Nanobody substitutions against a cupin domain

The target is a cupin domain from Actinomycetes.

Target sequence: MGRRISGGNSLEIWRLRLPPNTSVEGVPHAPGTNEHLLVAAGRLTAGPTNDPRELAAGDLLAFAGDAPHTYRTTKTAADVTVVIASPVQT

Starting nanobody, numbered sequentially along the chain: QVQLVETGGGLVQAGGSLRLSCAASGNISNIYRMGWYRQAPGKQRELVAAISIYDNTKYADSVQGRFTISRDNAKNAVYLQMNSLTPEDTAVYFCNALYPDGPRLGWLDLYWGQGTQVTVSS

Computed backbone of the complex, before any changes:
């Protein structure tokens, strides 16, 4: 876990490891939060709940992290770097 | 390894209330995200409610306003308060958690509990 504050945002970096056949619904983050997913291994369907995208290793997806979003695997596990950029409240 | 244990299920009359607990073998203040799911016979498992490490919450539309997820770090437990129950809420309820106990700091693994039965009679 790494947390940095830069340009009025905090950055969190997580490495998410999901087994096959898994669906996890993300909890919307603070208003103004953006989320970036970089798939390190496997395949992942992820993003806004109403428009998730299929991702493979090496793919990057960015989406608004302050709205409903999902992470889903089917046949393969997935290993995903998650970068969450949230506005800092003074 | 984190273990999750659900308690608090049982039989209740329609209109009644139950409170489910999800206890973790690790410190729950470290749980990045915990969710409650339910599975009725013949149906797919569905999200009921989730809470983040920052206490942000999400609810399924079908339970919004009736169920409340909360965390009590002093009791090392996450709760699901279920009010105004109907027979359609009958299911096995499972908790799961994303917990940072992978081989390196910041690595999140997913853990599931074994489930607890909730039965709402008319």
């Amino acid at each position: 876990m790494g947390r940095r504050i830069s340009g009025g945002n905090s950055l969190e970096i997580w490495r998410l490891r999901l087994p096959p056949n898994t669906s996890v619904e993300g909890v919307p983050h603070a208003p103004g939060t953006n989320e970036h997913l970089l798939v390190a291994a496997g395949r992942l369907t992820a993003g806004p709940t109403n428009d998730p995208r299929e991702l493979a290793a090496g793919d990057l997806l960015a989406f608004a992290g302050d709205a409903p979003h999902t992470y889903r695997t089917t046949k393969t596990a997935a290993d995903v770097t998650v970068v969450i950029a949230s506005p800092v409240q003074t | 390894q984190v273990q999750l244990v659900e308690t608090g299920g049982g039989l209740v009359q329609a209109g009644g209330s139950l409170r489910l607990s999800c206890a973790a073998s690790g410190n729950i203040s470290n749980i990045y995200r915990m969710g409650w799911y339910r599975q009725a016979p013949g149906k797919q498992r569905e999200l009921v409610a989730a809470i983040s490490i920052y206490d942000n919450t999400k609810y399924a539309d079908s339970v919004q306003g009736r169920f409340t997820i909360s965390r009590d770090n002093a009791k090392n437990a996450v709760y699901l308060q279920m009010n105004s129950l109907t027979p359609e809420d009958t299911a096995v309820y499972f908790c799961n958690a994303l917990y940072p106990d992978g081989p390196r700091l910041g690595w999140l693994d997913l853990y599931w509990g074994q489930g607890t039965q909730v039965t709402v009679s008319s």

Every structure and every effect on binding described here is predicted by computation, not measured.

1. Q: What does L110V, in the nanobody's CDR3, do to the starting design? A: The modelled interaction gets weaker. Leu110 rests against the target's Pro19 and Val24, whereas the valine mutant cannot be placed reliably, so its contacts are unknown. Valine is also hydrophobic, but it is shorter and branches next to the backbone, and this patch may need leucine's particular shape. The starting design remains the parent, the best design so far and the basis of the next mutant.

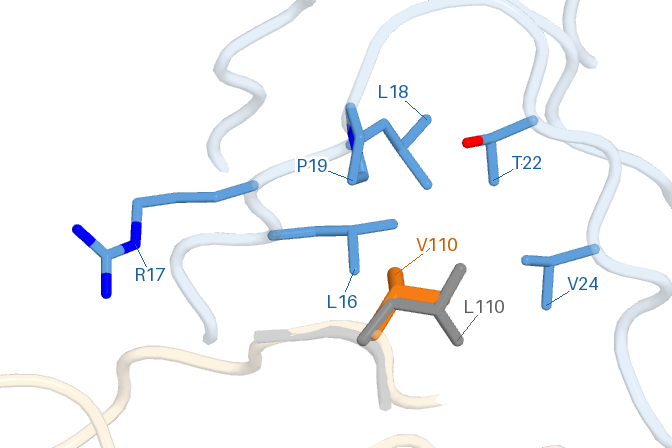
L110V is shown near the target's Pro19 and Val24, with the old side chain gray, the new one orange and target residues blue. Dashes in these pictures mark polar contacts in a single prediction; the text follows the consensus of the predictions, so the two can differ.

2. Q: How does R33Q, in CDR1, compare with the parent? A: It strengthens the modelled interaction. Arg33 lies against the target's Val24 and hydrogen-bonds to the backbone of Glu25. Gln33 gives up Val24 but bonds to the backbone of both Glu25 and Val27, and also packs against Val27. An amide can donate and accept hydrogen bonds, which, at glutamine's length, probably suits this exposed backbone. Nearby, the nanobody's Tyr37 moves its hydrogen bond from the Glu25 side chain to the backbone, while its Tyr32 and Lys58 gain contact with the target's Ile84 and Val27, respectively. R33Q is carried forward.

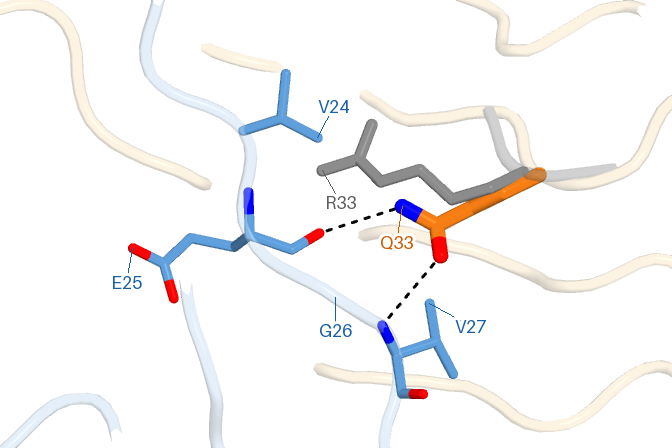
R33Q is shown beside target residues Val24, Glu25, Gly26 and Val27.

3. Q: What follows from T57V in CDR2? A: The modelled interaction is about as strong as before. Thr57 only grazes the target's Val27, and Val57 grazes Val27 and Pro28. Exchanging a hydroxyl for a methyl group keeps nearly the same shape, and probably matters little this far toward the rim. The parent keeps threonine.

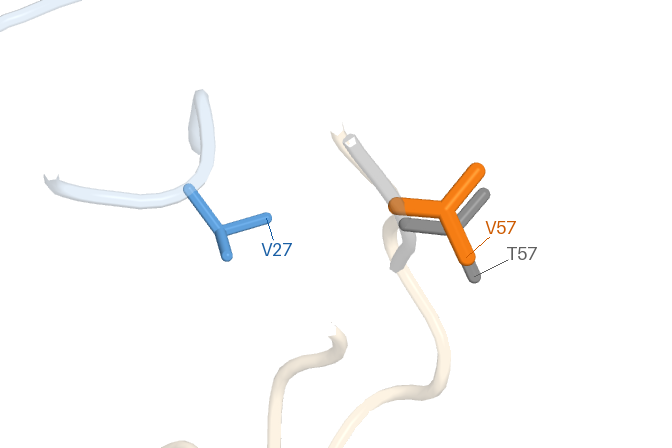
T57V is shown with the target's Val27.

4. Q: What happens with L108I in CDR3? A: The modelled interaction gets much weaker. Like leucine, Ile108 packs against the target's Trp14 and Leu16 and forms backbone-to-backbone hydrogen bonds with Arg15 and Arg17. The visible loss is elsewhere, as the nanobody's Leu98 no longer packs against the target's Leu16. Moving the side-chain branch may disturb a close fit, although the contacts hardly explain so large a drop. Leu108 stays.

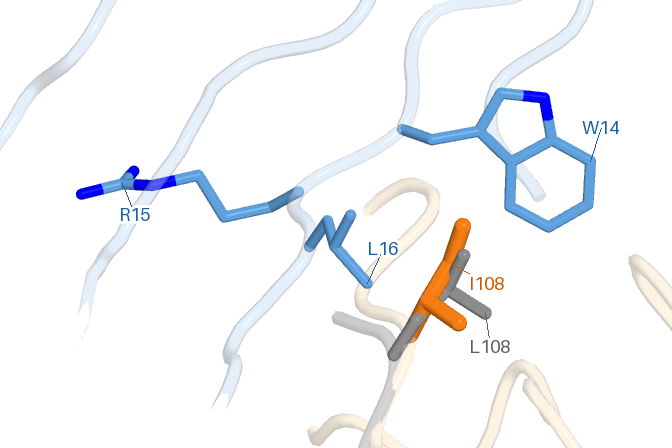
L108I is shown against target residues Trp14, Arg15 and Leu16.

5. Q: How does the design respond to A50T in CDR2? A: With a far weaker modelled interaction. Ala50 makes only a glancing contact with the target's Val27, and the threonine mutant yields no trustworthy binding arrangement. One possible reading is that there is no room here for a larger, branched side chain, so that even a residue with little contact can be hard to replace. The substitution is dropped.

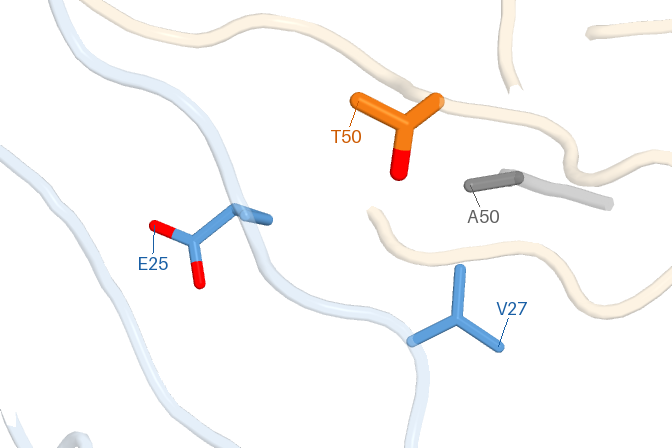
A50T is shown near the target's Glu25 and Val27.

6. Q: What is the effect of N56R, also in CDR2? A: The modelled interaction gets stronger. Asn56 merely brushes the target loop from Val27 to Ala30, whereas Arg56 settles against His29 and Ala30. No salt bridge appears, so the benefit plausibly comes from a long, flexible side chain that can lie along the loop while leaving its charged tip near water. The parent is now R33Q+N56R.

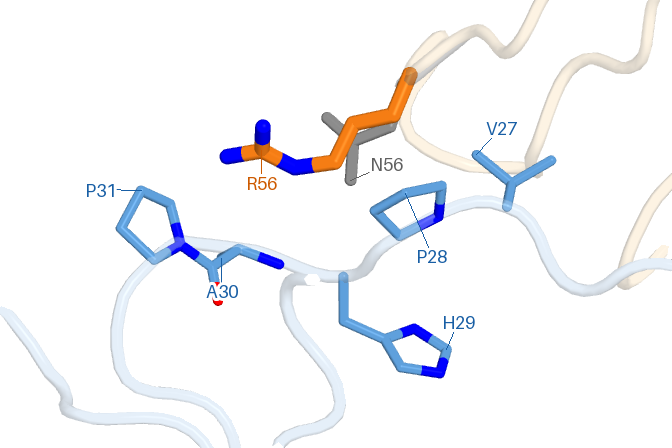
N56R is shown alongside the target loop from Val27 to Pro31.

7. Q: Where does Y99L, in CDR3, leave the design? A: The modelled interaction weakens. Neither tyrosine nor leucine at this position touches the target consistently, so the contacts do not explain the result. The aromatic ring might help hold CDR3 in shape, but that is conjecture. Tyr99 is retained.

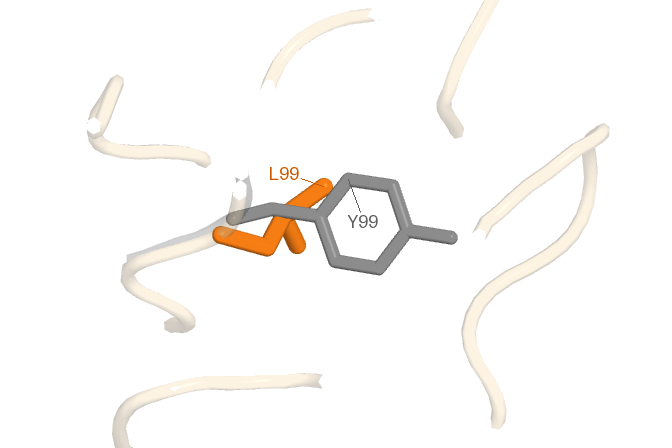
Y99L is shown with no target residue close enough to be drawn.

8. Q: How does the CDR2 mutant S52N fare? A: Its modelled interaction is weaker than the parent's. Ser52 and Asn52 both pack against the target's Val27, so no lost contact accounts for the difference. The bulkier polar amide may sit less comfortably beside a hydrophobic valine than the small serine does. The parent keeps Ser52.

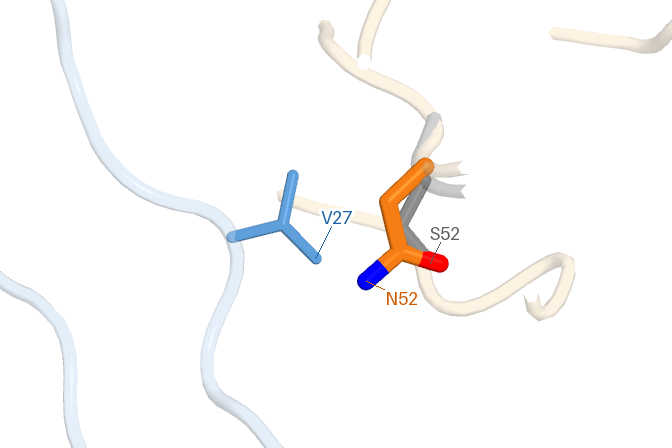
S52N is shown next to the target's Val27.

9. Q: What does R56I do in CDR2? A: It makes the modelled interaction much weaker. Arg56 reaches the target's His29 and Ala30, while Ile56 packs against Val27 instead. A hydrophobic contact with valine looks reasonable, but it apparently cannot replace the contact farther along the loop, which the shorter, branched side chain does not make. Arginine stays.

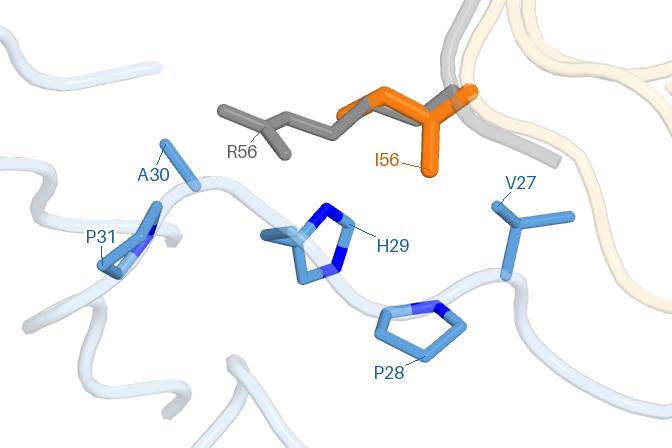
R56I is shown with target residues Val27, Pro28, His29, Ala30 and Pro31.

10. Q: And R56G, which removes that side chain altogether? A: The modelled interaction gets weaker. The packing of Arg56 against the target's His29 and Ala30 disappears, and Gly56 only skims Val27. Asparagine, isoleucine and glycine all lack that packing and all trail arginine, which supports the idea that reach matters here. The contacts do not show why glycine costs less than isoleucine. The parent is unchanged.

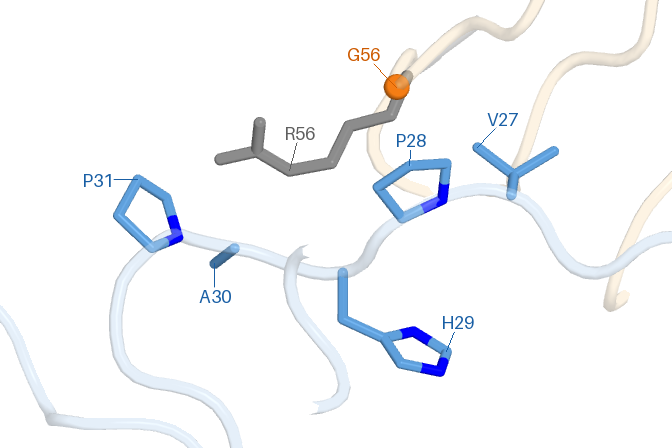
R56G is shown beside the target's Val27 to Pro31 loop.

11. Q: What comes of L110D in CDR3? A: A much weaker modelled interaction. In the current parent, Leu110 nestles against the target's Leu18, Pro19 and Val24. The aspartate mutant has no dependable predicted position on the target. Pressing a carboxylate onto this nonpolar patch would strip it of water without offering a charged partner, which is a likely cause of the loss. Leu110 is kept.

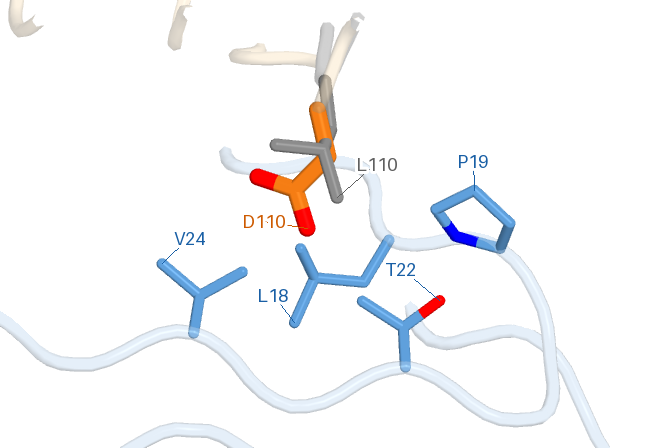
L110D, laid onto the parent's pose, is shown near the target's Leu18, Pro19, Thr22 and Val24.

12. Q: What does the prediction say about Q33N in CDR1? A: The modelled interaction becomes weaker. Gln33 hydrogen-bonds to the target backbone at Glu25 and Val27 and packs against Val27, but Asn33 only brushes Glu25, Gly26 and Val27. The same amide on a chain one carbon shorter seems unable to reach its partners. The nanobody's Tyr32 trades packing against the target's Ile84 for a hydrogen bond to Glu12, and its Leu110 picks up the target's Thr22, but these shifts do not make up the difference. Glutamine remains.

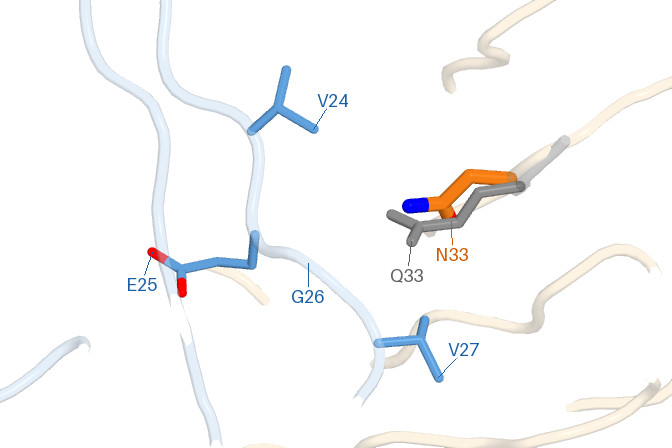
Q33N is shown with the target segment from Val24 to Val27.

13. Q: How does G106M, in CDR3, affect the design? A: The modelled interaction is essentially unchanged. Glycine and methionine make the same backbone-to-backbone hydrogen bond with the target's Arg15, and the added side chain finds no steady contact of its own. This position appears to contribute through its main chain, which either residue can supply. The parent keeps Gly106.

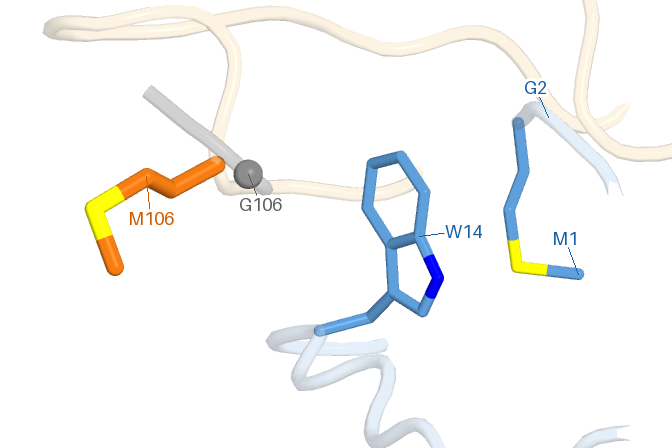
G106M is shown with the target's Met1, Gly2 and Trp14.

14. Q: What is the result of P100I in CDR3? A: The modelled interaction strengthens. Pro100 only just meets the target's Trp14, whereas Ile100 packs against it, and a larger hydrophobic side chain is a natural partner for the broad indole ring. Removing proline may also let the loop adjust. The nanobody's Leu110 gains packing against the target's Thr22, and its framework Trp112 gains a hydrogen bond to the same residue. Its Tyr32 leaves the target's Ile84 and hydrogen-bonds to Glu12, while its Lys58 loses a salt bridge with the target's Glu25. The benefit may therefore extend beyond the Trp14 contact. R33Q+N56R+P100I becomes the parent.

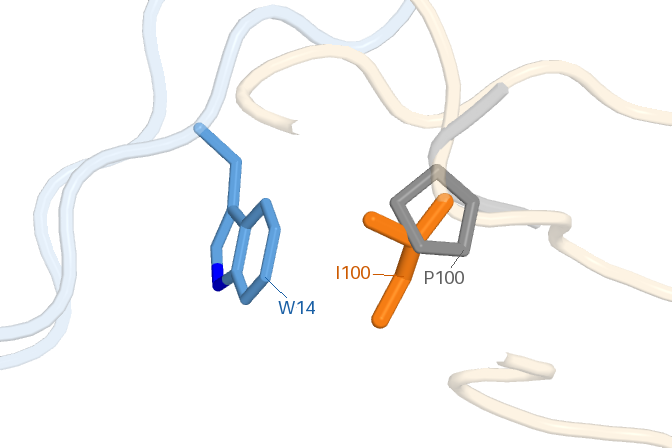
P100I is shown beside the target's Trp14.

15. Q: What happens when R104E reverses a charge in CDR3? A: The modelled interaction stays about the same. Neither Arg104 nor Glu104 makes lasting contact with the target. The side chain probably faces solvent, where either charge is easily accommodated. The substitution is not adopted.

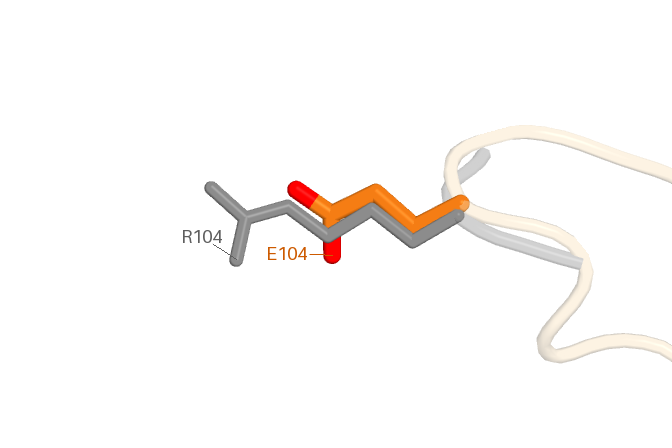
R104E is shown without target residues, as none lies close enough to be drawn.

16. Q: How does L110F, in CDR3, measure up to the parent? A: The modelled interaction is far weaker. Leu110 now fits among the target's Leu18, Pro19, Thr22 and Val24, while the placement of the phenylalanine mutant is too uncertain to interpret. The rigid ring may be too bulky for this spot. Since valine and aspartate also lose ground, the site seems to require both nonpolar character and a size and shape close to leucine's. Leu110 stays.

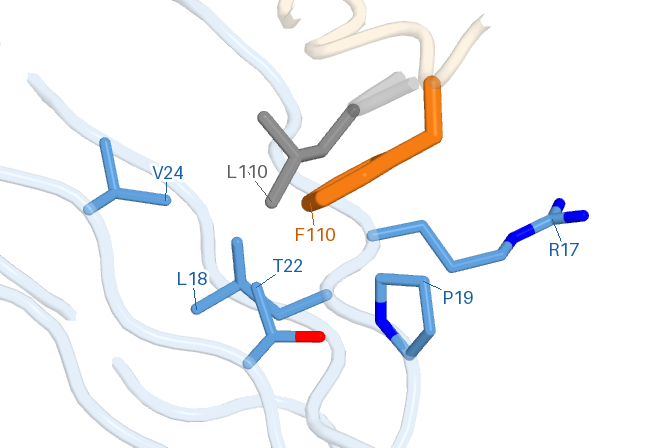
L110F is shown near target residues Leu18, Pro19, Thr22 and Val24.

17. Q: What does L98M, near the start of CDR3, bring? A: The modelled interaction weakens sharply. In this parent, Leu98 lightly touches the target's Leu16 and Val24, and Met98 keeps only the light touch on Val24. The nanobody's Tyr37 gains packing against that valine, but its Leu110 and Trp112 both lose hold of the target's Thr22. Branched leucine may brace the surrounding residues in a way that linear, flexible methionine does not. The parent keeps Leu98.

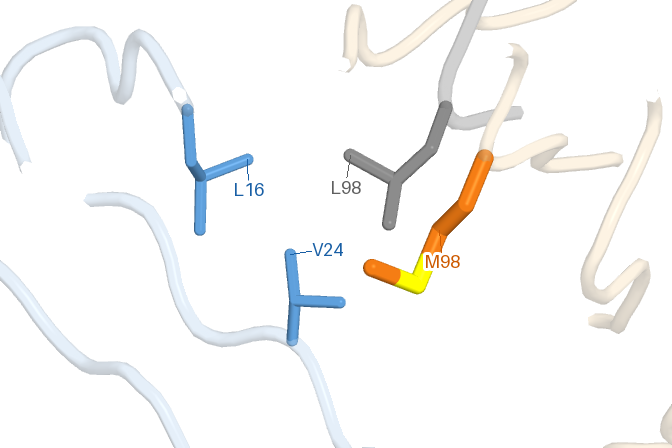
L98M is shown with the target's Leu16 and Val24.

18. Q: What is the outcome of L108F in CDR3? A: The modelled interaction gets much weaker. Leu108 packs against the target's Trp14 and Leu16 while its backbone pairs with Arg15 and Arg17. With phenylalanine, the prediction does not settle on a credible complex. An aromatic ring might seem a good partner for tryptophan, but a side chain held so near the target strand probably has little room to grow. Leucine is retained.

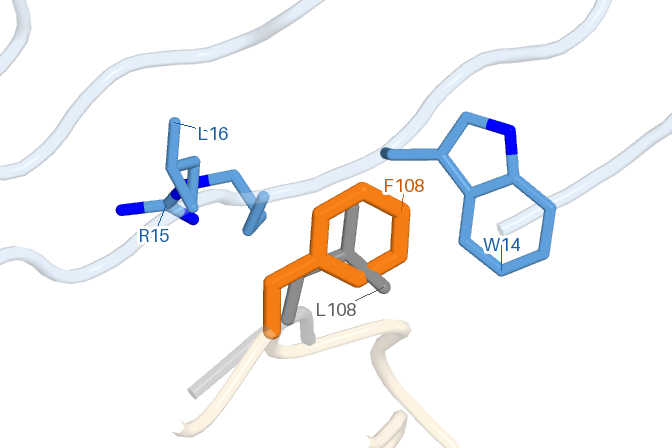
L108F is shown beside the target's Trp14, Arg15 and Leu16.

19. Q: What about L108V at the same position? A: Here too the modelled interaction is far weaker. The mutant cannot be positioned with confidence, so it is unclear whether any of leucine's contacts with the target's Trp14 to Arg17 strand survive. Smaller valine, equally sized isoleucine and larger phenylalanine all cost heavily, which suggests that leucine's shape matters beyond its hydrophobicity. The parent stands.

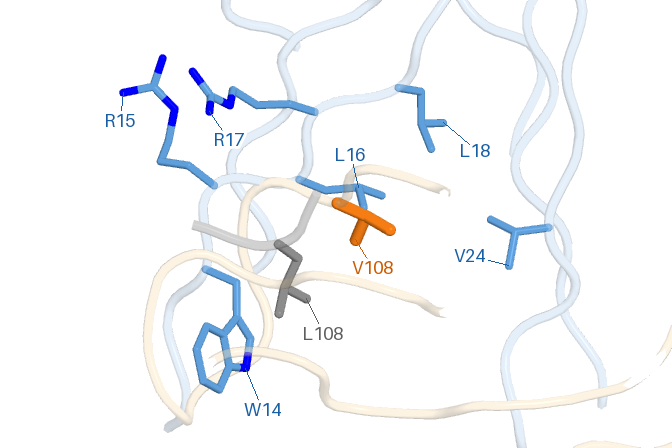
L108V, superimposed on the parent's pose, is shown with target residues Trp14 to Leu18 and Val24.

The best design overall is R33Q+N56R+P100I. Its modelled interaction is far stronger than that of the starting nanobody, and its interface is predicted with confidence.

Final sequence: QVQLVETGGGLVQAGGSLRLSCAASGNISNIYQMGWYRQAPGKQRELVAAISIYDRTKYADSVQGRFTISRDNAKNAVYLQMNSLTPEDTAVYFCNALYIDGPRLGWLDLYWGQGTQVTVSS

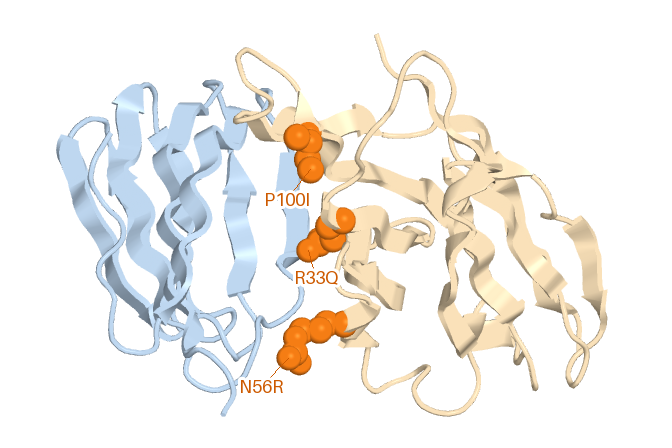
The whole final complex is shown with the target pale blue, the nanobody pale orange and the side chains that differ from the start as orange spheres.

What does this target want from a binder? The predictions favor a CDR3 that pairs backbone to backbone with the target's Arg15 and Arg17 and covers the nonpolar surface alongside. On the nanobody, that means leucine at 108 against the target's Trp14 and Leu16, leucine at 110 against Leu18, Pro19, Thr22 and Val24, and a supporting leucine at 98. A hydrophobic side chain such as isoleucine at 100 adds packing against the target's Trp14.

Along the target's Glu25 to Ala30 stretch, the predictions favor side chains with suitable reach: glutamine at nanobody position 33 to bond with the backbone, and arginine at 56 to lie against His29 and Ala30. Beside the target's Val27, they favor small residues, namely the nanobody's Ala50 and Ser52.

Other modelled contacts are not tested by substitution. The nanobody's Trp107 packs against the target's Arg15 and Arg17, and its Asp109 forms a salt bridge with Arg17. Its Tyr32 and Tyr54 hydrogen-bond to the target's Glu12, its Tyr37 and Leu47 meet Glu25, its Lys58 rests on Pro28 and Pro68, and its Trp112 bonds to Thr22.

The predictions argue against reshaping the nanobody's three CDR3 leucines, even conservatively, and against placing a negative charge at 110, enlarging 50 or 52, shortening 33 or 56, or exchanging Tyr99 for leucine. Nanobody positions 57, 104 and 106 tolerate the substitutions tried, but offer no predicted gain from them.